Q: The target is an ABM domain-containing protein from Hymenobacter metallicola: MDSSHVQVARVVVNATKLDQYRAALKEQVETSMRIEPGVLLLYAVADKKNLTHITLMERYASEAARQAHMKAPHFLKYRATVKEMVQSVVLVETTPIVLEAKPQRSGKF

The starting binder is an antibody Fv: VH: EVQLVESGGGLVQPGGSLRLSCAASGFTFSDDSMHWVRQAPGKGLEWVAATDLISGKITYADSVKGRFTISADTSKNTAYLQMNSLRAEDTAVYYCARSNWGQLDTMDYWGQGTLVTVSS VL: DIQMTQSPSSLSASVGDRVTITCRASQSVSNYLAWYQQKPGKAPKLLIYSASILQSGVPSRFSGSRSGTDFTLTISSLQPEDFATYYCQQTLKGYTFGQGTKVEIK

Folding the sequences together gives this model.
Amino acid sequence: MDSSHVQVARVVVNATKLDQYRAALKEQVETSMRIEPGVLLLYAVADKKNLTHITLMERYASEAARQAHMKAPHFLKYRATVKEMVQSVVLVETTPIVLEAKPQRSGKF
Amino acid sequence: EVQLVESGGGLVQPGGSLRLSCAASGFTFSDDSMHWVRQAPGKGLEWVAATDLISGKITYADSVKGRFTISADTSKNTAYLQMNSLRAEDTAVYYCARSNWGQLDTMDYWGQGTLVTVSS
Amino acid sequence: DIQMTQSPSSLSASVGDRVTITCRASQSVSNYLAWYQQKPGKAPKLLIYSASILQSGVPSRFSGSRSGTDFTLTISSLQPEDFATYYCQQTLKGYTFGQGTKVEIK
Repeated sequence: MDSSHVQVARVVVNATKLDQYRAALKEQVETSMRIEPGVLLLYAVADKKNLTHITLMERYASEAARQAHMKAPHFLKYRATVKEMVQSVVLVETTPIVLEAKPQRSGKF
Repeated sequence: EVQLVESGGGLVQPGGSLRLSCAASGFTFSDDSMHWVRQAPGKGLEWVAATDLISGKITYADSVKGRFTISADTSKNTAYLQMNSLRAEDTAVYYCARSNWGQLDTMDYWGQGTLVTVSS
Repeated sequence: DIQMTQSPSSLSASVGDRVTITCRASQSVSNYLAWYQQKPGKAPKLLIYSASILQSGVPSRFSGSRSGTDFTLTISSLQPEDFATYYCQQTLKGYTFGQGTKVEIK
């Protein structure tokens, strides 16, 4: 289904809260990927030269799936938990050019 | 492009009621917070009310609690401000504005405003 | 409630001047601070969000900074179109505006 929604987020984190932020982000992402079938991809990476600068790539099966994710209790918990840890959040609306990934085999975790 | 258009302003007597509308286009209405901000003639900006359309949280300035009700109809991409028990000090230009979590709830788009005059 | 105190309430300046406006929060607002420009008869326009990030389309002569609960808007070289009223706003706990700073031509 190519009606998916793709979003990029750029987050700057207070350096003194970085470990707490990464823990909250990891928990939210892992929960979403486990229990929300409409969340297809959540990649979060930090700039090697400045670990407080984090980029998220998000892919949802549909607009409805994205809205369900935004309202999910674990996402709302994450949003509340990190409110005073972030210095900025920039959401970038995107138009996909190409969406390719290799399949992963079961049991490779 | 993002557009916000207010309507429903006018002249009303003290104790009266008005309903303001804010028609939105050019963005996903249900992702954002919608706000009403007012400005009395010759005065500064005063935030009035907000509705966070994701969480459902609604907040009001103390000066309007119990008299004003903010609401939204996501099927019409429209926010509303029901204003009851109006007072002379409610006279202002009323702006609607949107915000989202991605800019730490700052108001990046504003309507052009609608004038409410409360006068006997 | 968080109170936002702007200073000065007004100032006069000439084209080319460096202009500094300050805003003090009554308690910590983190980076939840925005600056707006408003011209007479017009809606406010967002200039700076997250204390220091320039909104798209805003000229680079505008900048914002934070020191604790003190926030500064700087216009490095005032232009004729910059004569306006400027507002700060905190958005961490509620949505409180400062009282505004009017920048007038000298």

Where do they meet?

A: Along the target's helical stretch from R66 to E84 and the loop and strand running on to V89. All structures and binding effects here are computational predictions, not measurements. H: and L: mark the binder's heavy and light chains, each numbered sequentially, and target residues have no prefix.

Q: Which direction does affinity move with H:D52Q?

A: Downward, in the prediction. In CDR-H2, H:D52 forms a salt bridge with R79, which the neutral glutamine only grazes. H:D105 picks up a bridge to R79 and H:D31 meets M70, but H:S30 loses its hydrogen bond to Q67. The replacement bridge apparently cannot compensate, so the starting Fv remains the working design.

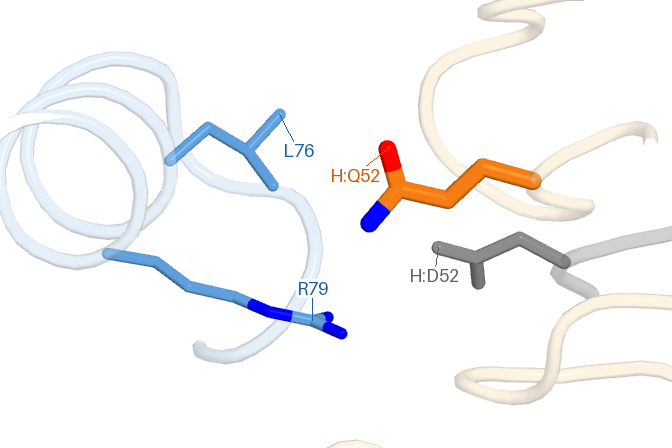
H:D52Q beside L76 and R79, with the old side chain gray, the new one orange and target residues blue. Only one of the repeated predictions is pictured each time, with dashes for its possible hydrogen bonds; the description keeps to bonds found in a majority of the models.

Q: Does H:L104F damage binding?

A: It does; predicted binding suffers badly. H:L104, in CDR-H3, lightly brushes V86 through V89. With the bulkier phenylalanine the complex cannot be placed reliably, so no contacts are available to explain the loss.

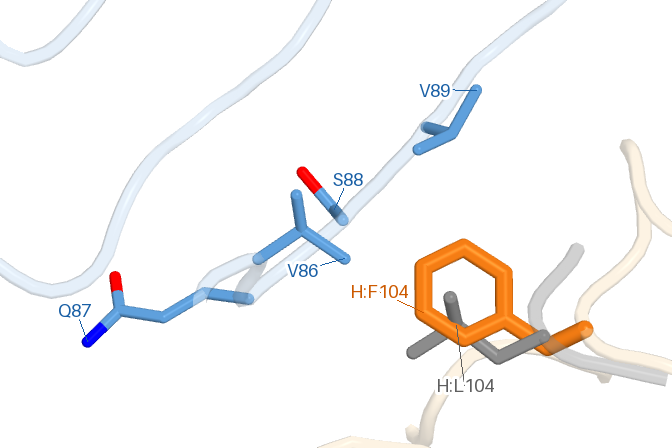
H:L104F beside V86, Q87, S88 and V89.

Q: In which direction does L:Y32W push binding?

A: Nowhere much; computed binding stays put. In CDR-L1, the tyrosine rests against K83 and hydrogen-bonds to its backbone. Tryptophan keeps the packing and bonds to the V86 backbone instead, while L:K93 gains a salt bridge with E84. It looks like an even trade, and is not carried forward.

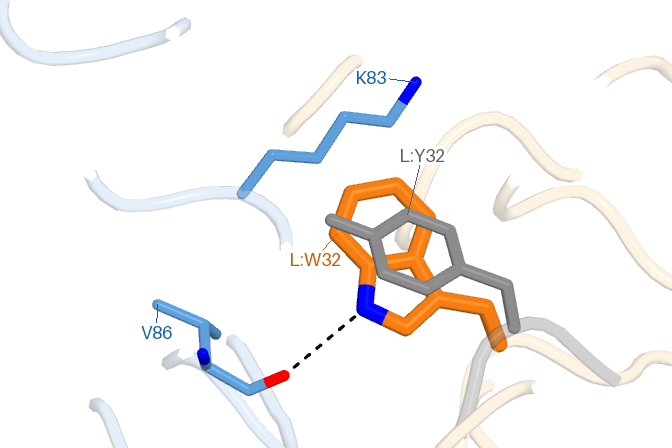
L:Y32W beside K83 and V86.

Q: Does H:D31R reduce affinity?

A: Yes, modelled affinity decreases. H:D31, in CDR-H1, bridges to R66 while lying near the like-charged E63. Arginine might suit E63, but would face R66 with another positive charge. That explanation is tentative, since this design has no dependable pose.

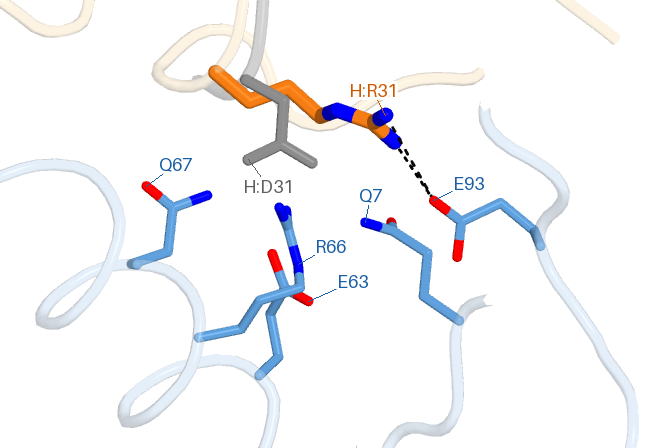
H:D31R with Q7, E63, R66, Q67 and E93.

Q: Which way does affinity move with L:T91V?

A: Upward, by prediction, and this becomes the working design. The CDR-L3 threonine has no consistent target contact, and valine only skims K83, but H:L104 now packs against S88 and V89. Swapping a hydroxyl for a methyl may help indirectly, by changing how the neighbouring loops settle.

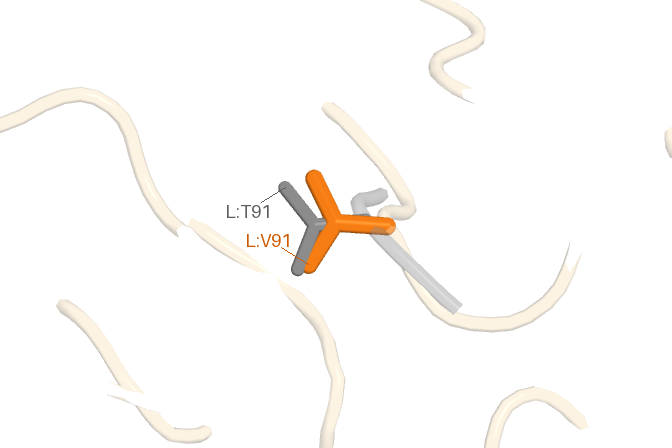
L:T91V, with no target residue near enough to draw.

Q: Does H:D52W harm binding?

A: It does; computed binding falls sharply. The salt bridge to R79 goes, and tryptophan finds no lasting contact. H:D105 bridges to R79, H:D31 meets M70 and H:I54 meets Q67, while L:S50 leaves S88. Once more, gains elsewhere do not seem to replace the aspartate.

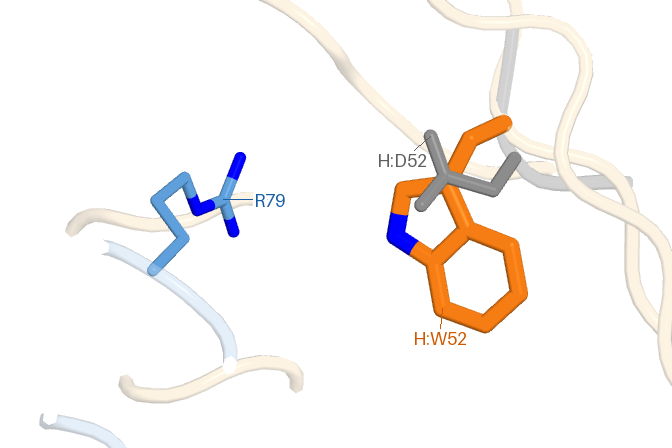
H:D52W beside R79.

Q: Where does H:D52F push binding?

A: Far downward, as modelled. Phenylalanine also gives up the salt bridge without making a stable contact. With an amide and two aromatics all losing ground, the likely need here is a small, negatively charged partner for R79.

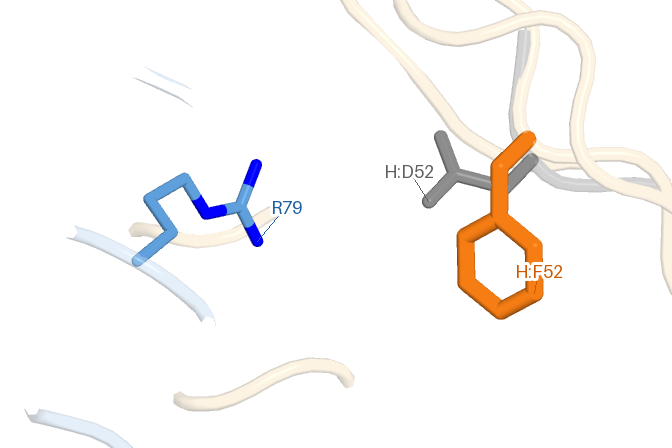
H:D52F beside R79.

Q: Does H:W101L lower affinity?

A: Yes, predicted affinity drops greatly. This CDR-H3 tryptophan lies against Y78, R79 and V89, spanning helix and strand. The leucine design yields no trustworthy pose, but a smaller side chain plausibly cannot cover the same surface.

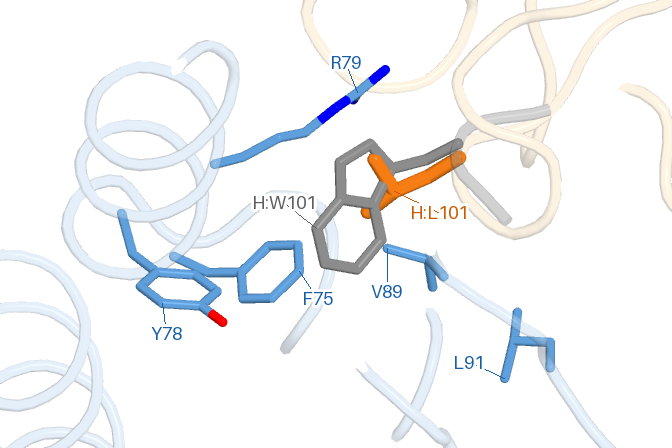
H:W101L with F75, Y78, R79, V89 and L91.

Q: Which direction does affinity take with H:N100D?

A: Downward, in the calculation. Neither asparagine nor aspartate at this CDR-H3 position holds a target contact, so contacts do not explain the result. The added charge might disturb the loop itself.

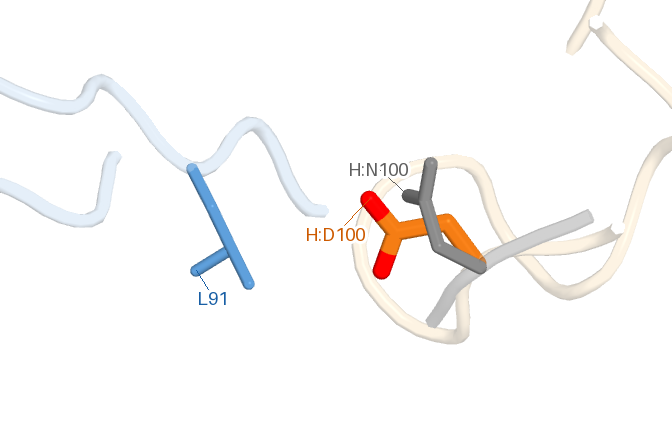
H:N100D with the target's L91.

Q: Is H:W101H damaging to binding?

A: It is; expected binding suffers heavily. No reliable pose shows what becomes of the packing against Y78, R79 and V89. Histidine is aromatic but smaller and more polar, which, together with the leucine result, suggests that tryptophan's broad ring system matters.

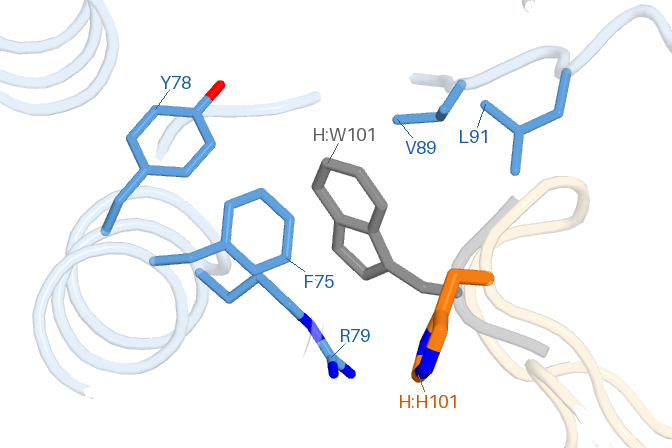
H:W101H with F75, Y78, R79, V89 and L91.

Q: In which direction does L:Y32N push binding?

A: Upward, the prediction says, and it joins L:T91V in the working design. Asparagine keeps the hydrogen bond to the K83 backbone but sheds the ring's packing, and the pose shifts. H:G102 gains a backbone-to-backbone hydrogen bond with V89, H:W101 reaches V82, and H:L104 trades S88 and V89 for V86. H:D31 also moves clear of E63. The shorter side chain may let CDR-H3 sit better against the target's strand.

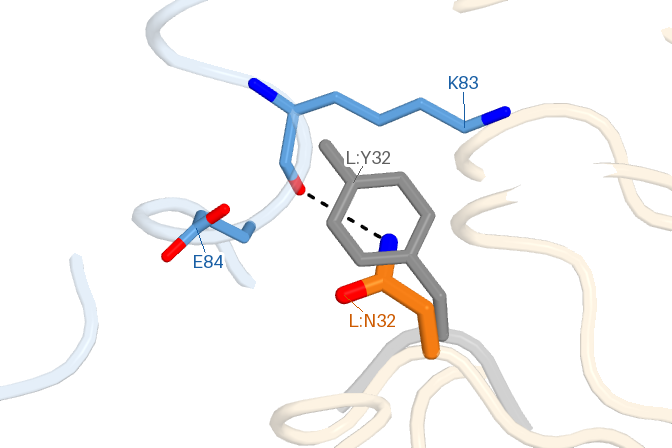
L:Y32N beside K83 and E84, with the old binder laid onto the new pose.

Q: Does L:N32Q reduce affinity?

A: Yes, computed affinity decreases steeply. Glutamine still bonds to the K83 backbone and even adds packing there. However, the bond between H:G102 and V89 disappears, H:W101 exchanges V82 for Y78, H:L104 leaves Q87, and H:D31 is near E63 again. One extra methylene seems enough to undo much of the new arrangement.

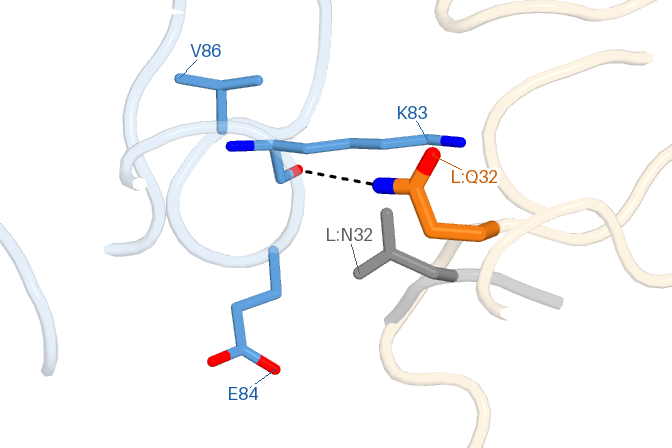
L:N32Q beside K83, E84 and V86.

Q: Which way does affinity move with H:L104F in this working design?

A: Far downward again, by prediction. Leucine now packs against K83, V86 and Q87. Phenylalanine keeps all of these and adds S88 and V89, while H:W101 gains Y78. The contacts do not account for the drop, and show that touching more of the target need not mean fitting it better.

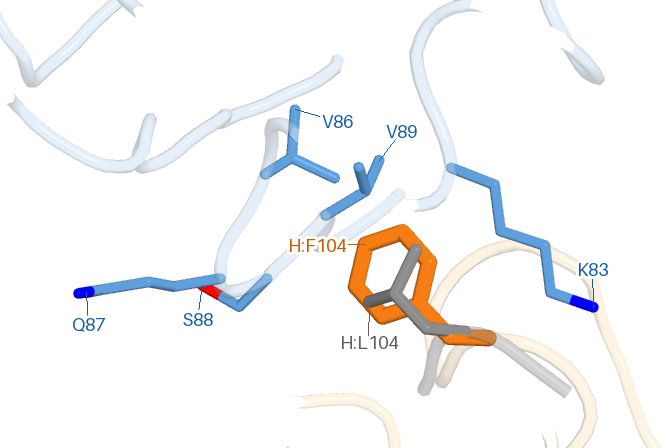
H:L104F with K83, V86, Q87, S88 and V89.

Q: Does H:S30G damage binding?

A: It doesn't; modelled binding is about level. This CDR-H1 serine bonds to Q67 in the starting Fv, but has no persistent contact in the working design, and neither does glycine. The hydroxyl appears dispensable, though with nothing gained the serine stays.

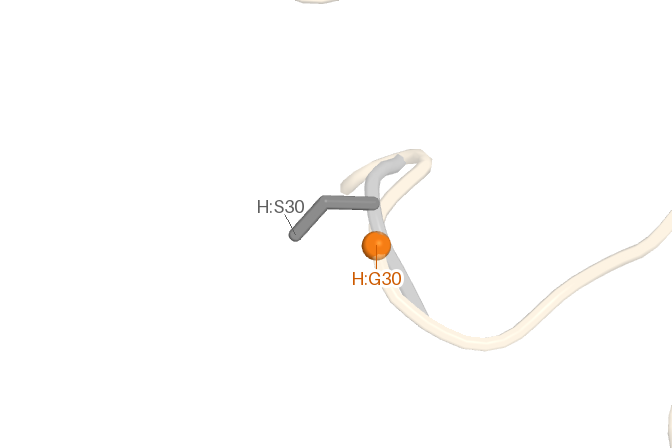
H:S30G, with no target residue near enough to draw.

Q: Where does L:L92D push binding?

A: Strongly downward, as computed. The CDR-L3 leucine leans on E84, whereas aspartate merely brushes K83. Losing that packing and bringing a negative charge near a glutamate probably both count against it.

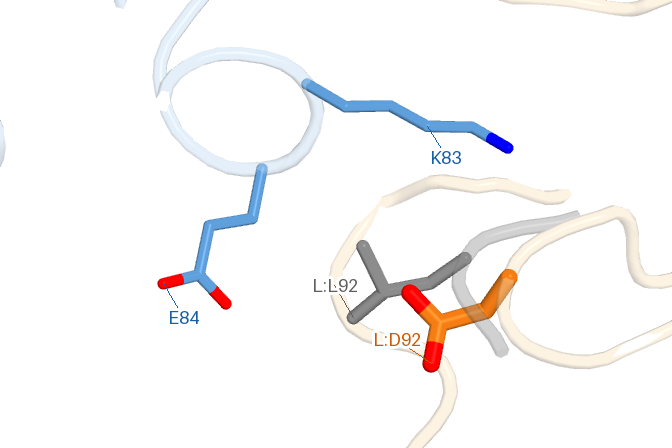
L:L92D beside K83 and E84.

Q: Does H:L104R weaken affinity?

A: Yes, predicted affinity is much lower. Arginine keeps V86 and bonds to the K83 backbone, but gives up leucine's packing against K83 and Q87. Also lost are the hydrogen bonds from H:G102 to V89 and L:S30 to E84, and the packing of H:D105 against K83. Despite new light-chain contacts with K83 and Q87, a long, charged side chain seems to unsettle this patch.

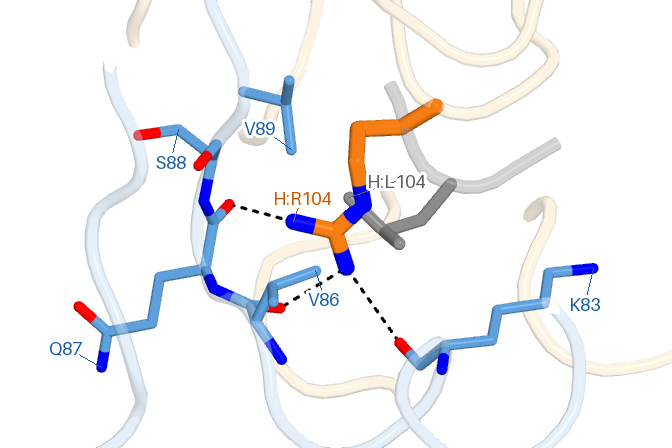
H:L104R with K83, V86, Q87, S88 and V89.

Q: Which direction does affinity move with H:L104V?

A: A long way downward, in the model. Valine retains K83 and V86 but no longer reaches Q87, although H:W101 gains Y78 and the L:L92 backbone bonds to K83. Since smaller, larger and charged replacements all fare poorly, leucine's particular length and shape probably matter along with its hydrophobicity.

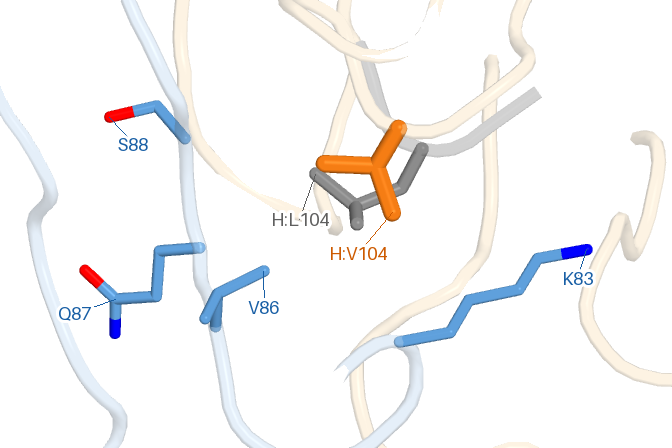
H:L104V with K83, V86, Q87 and S88.

Q: Does L:N32F hurt binding?

A: It does; expected binding suffers severely. Phenylalanine lies against K83 but cannot make asparagine's hydrogen bond. H:D105 loses both its salt bridge and its packing with K83, H:L104 leaves V86, and H:D31 again approaches E63. This supports the inference that the position prefers a short polar side chain.

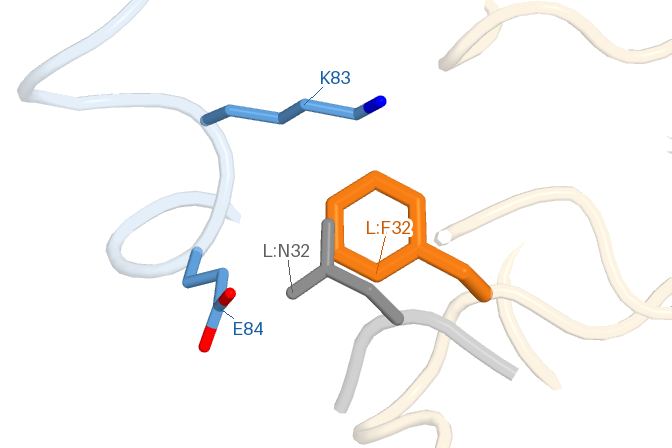
L:N32F beside K83 and E84.

Q: Which design is best overall?

A: The one carrying L:T91V and L:Y32N. It is predicted to bind far better than the starting Fv, with moderate confidence in the modelled interface. Its sequence is: VH: EVQLVESGGGLVQPGGSLRLSCAASGFTFSDDSMHWVRQAPGKGLEWVAATDLISGKITYADSVKGRFTISADTSKNTAYLQMNSLRAEDTAVYYCARSNWGQLDTMDYWGQGTLVTVSS VL: DIQMTQSPSSLSASVGDRVTITCRASQSVSNNLAWYQQKPGKAPKLLIYSASILQSGVPSRFSGSRSGTDFTLTISSLQPEDFATYYCQQVLKGYTFGQGTKVEIK

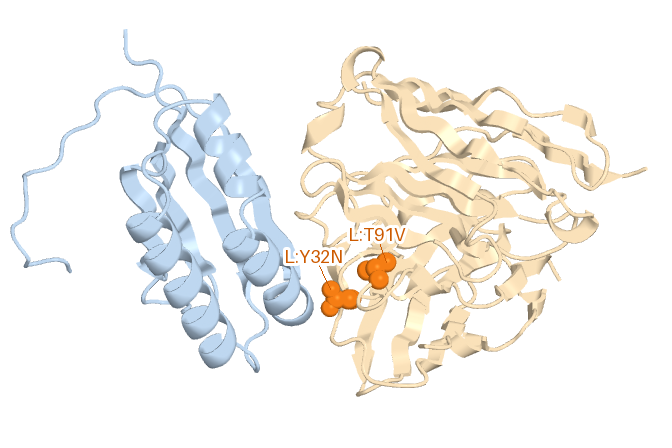
The whole final complex, with the target pale blue, the binder pale orange and the side chains changed by L:T91V and L:Y32N as orange spheres.

Q: What does this target want from a binder?

A: The predictions favor acidic partners for its basic helical residues: H:D31 for R66, H:D52 for R79 and, though untested by substitution, H:D105 for K83. They favor closely fitted hydrophobic side chains too, with a broad H:W101 across R79, V82 and V89, H:L104 against K83, V86 and Q87, and L:L92 against E84. A short amide at L:N32 bonds to the K83 backbone and seems to let H:G102 pair with V89, while a small nonpolar L:V91 probably helps indirectly.

They disfavor removing the charge at H:D52 or reversing it at H:D31, putting aspartate at L:L92 or H:N100, shrinking H:W101, reshaping H:L104 and enlarging L:N32, even where the replacement touches more of the target.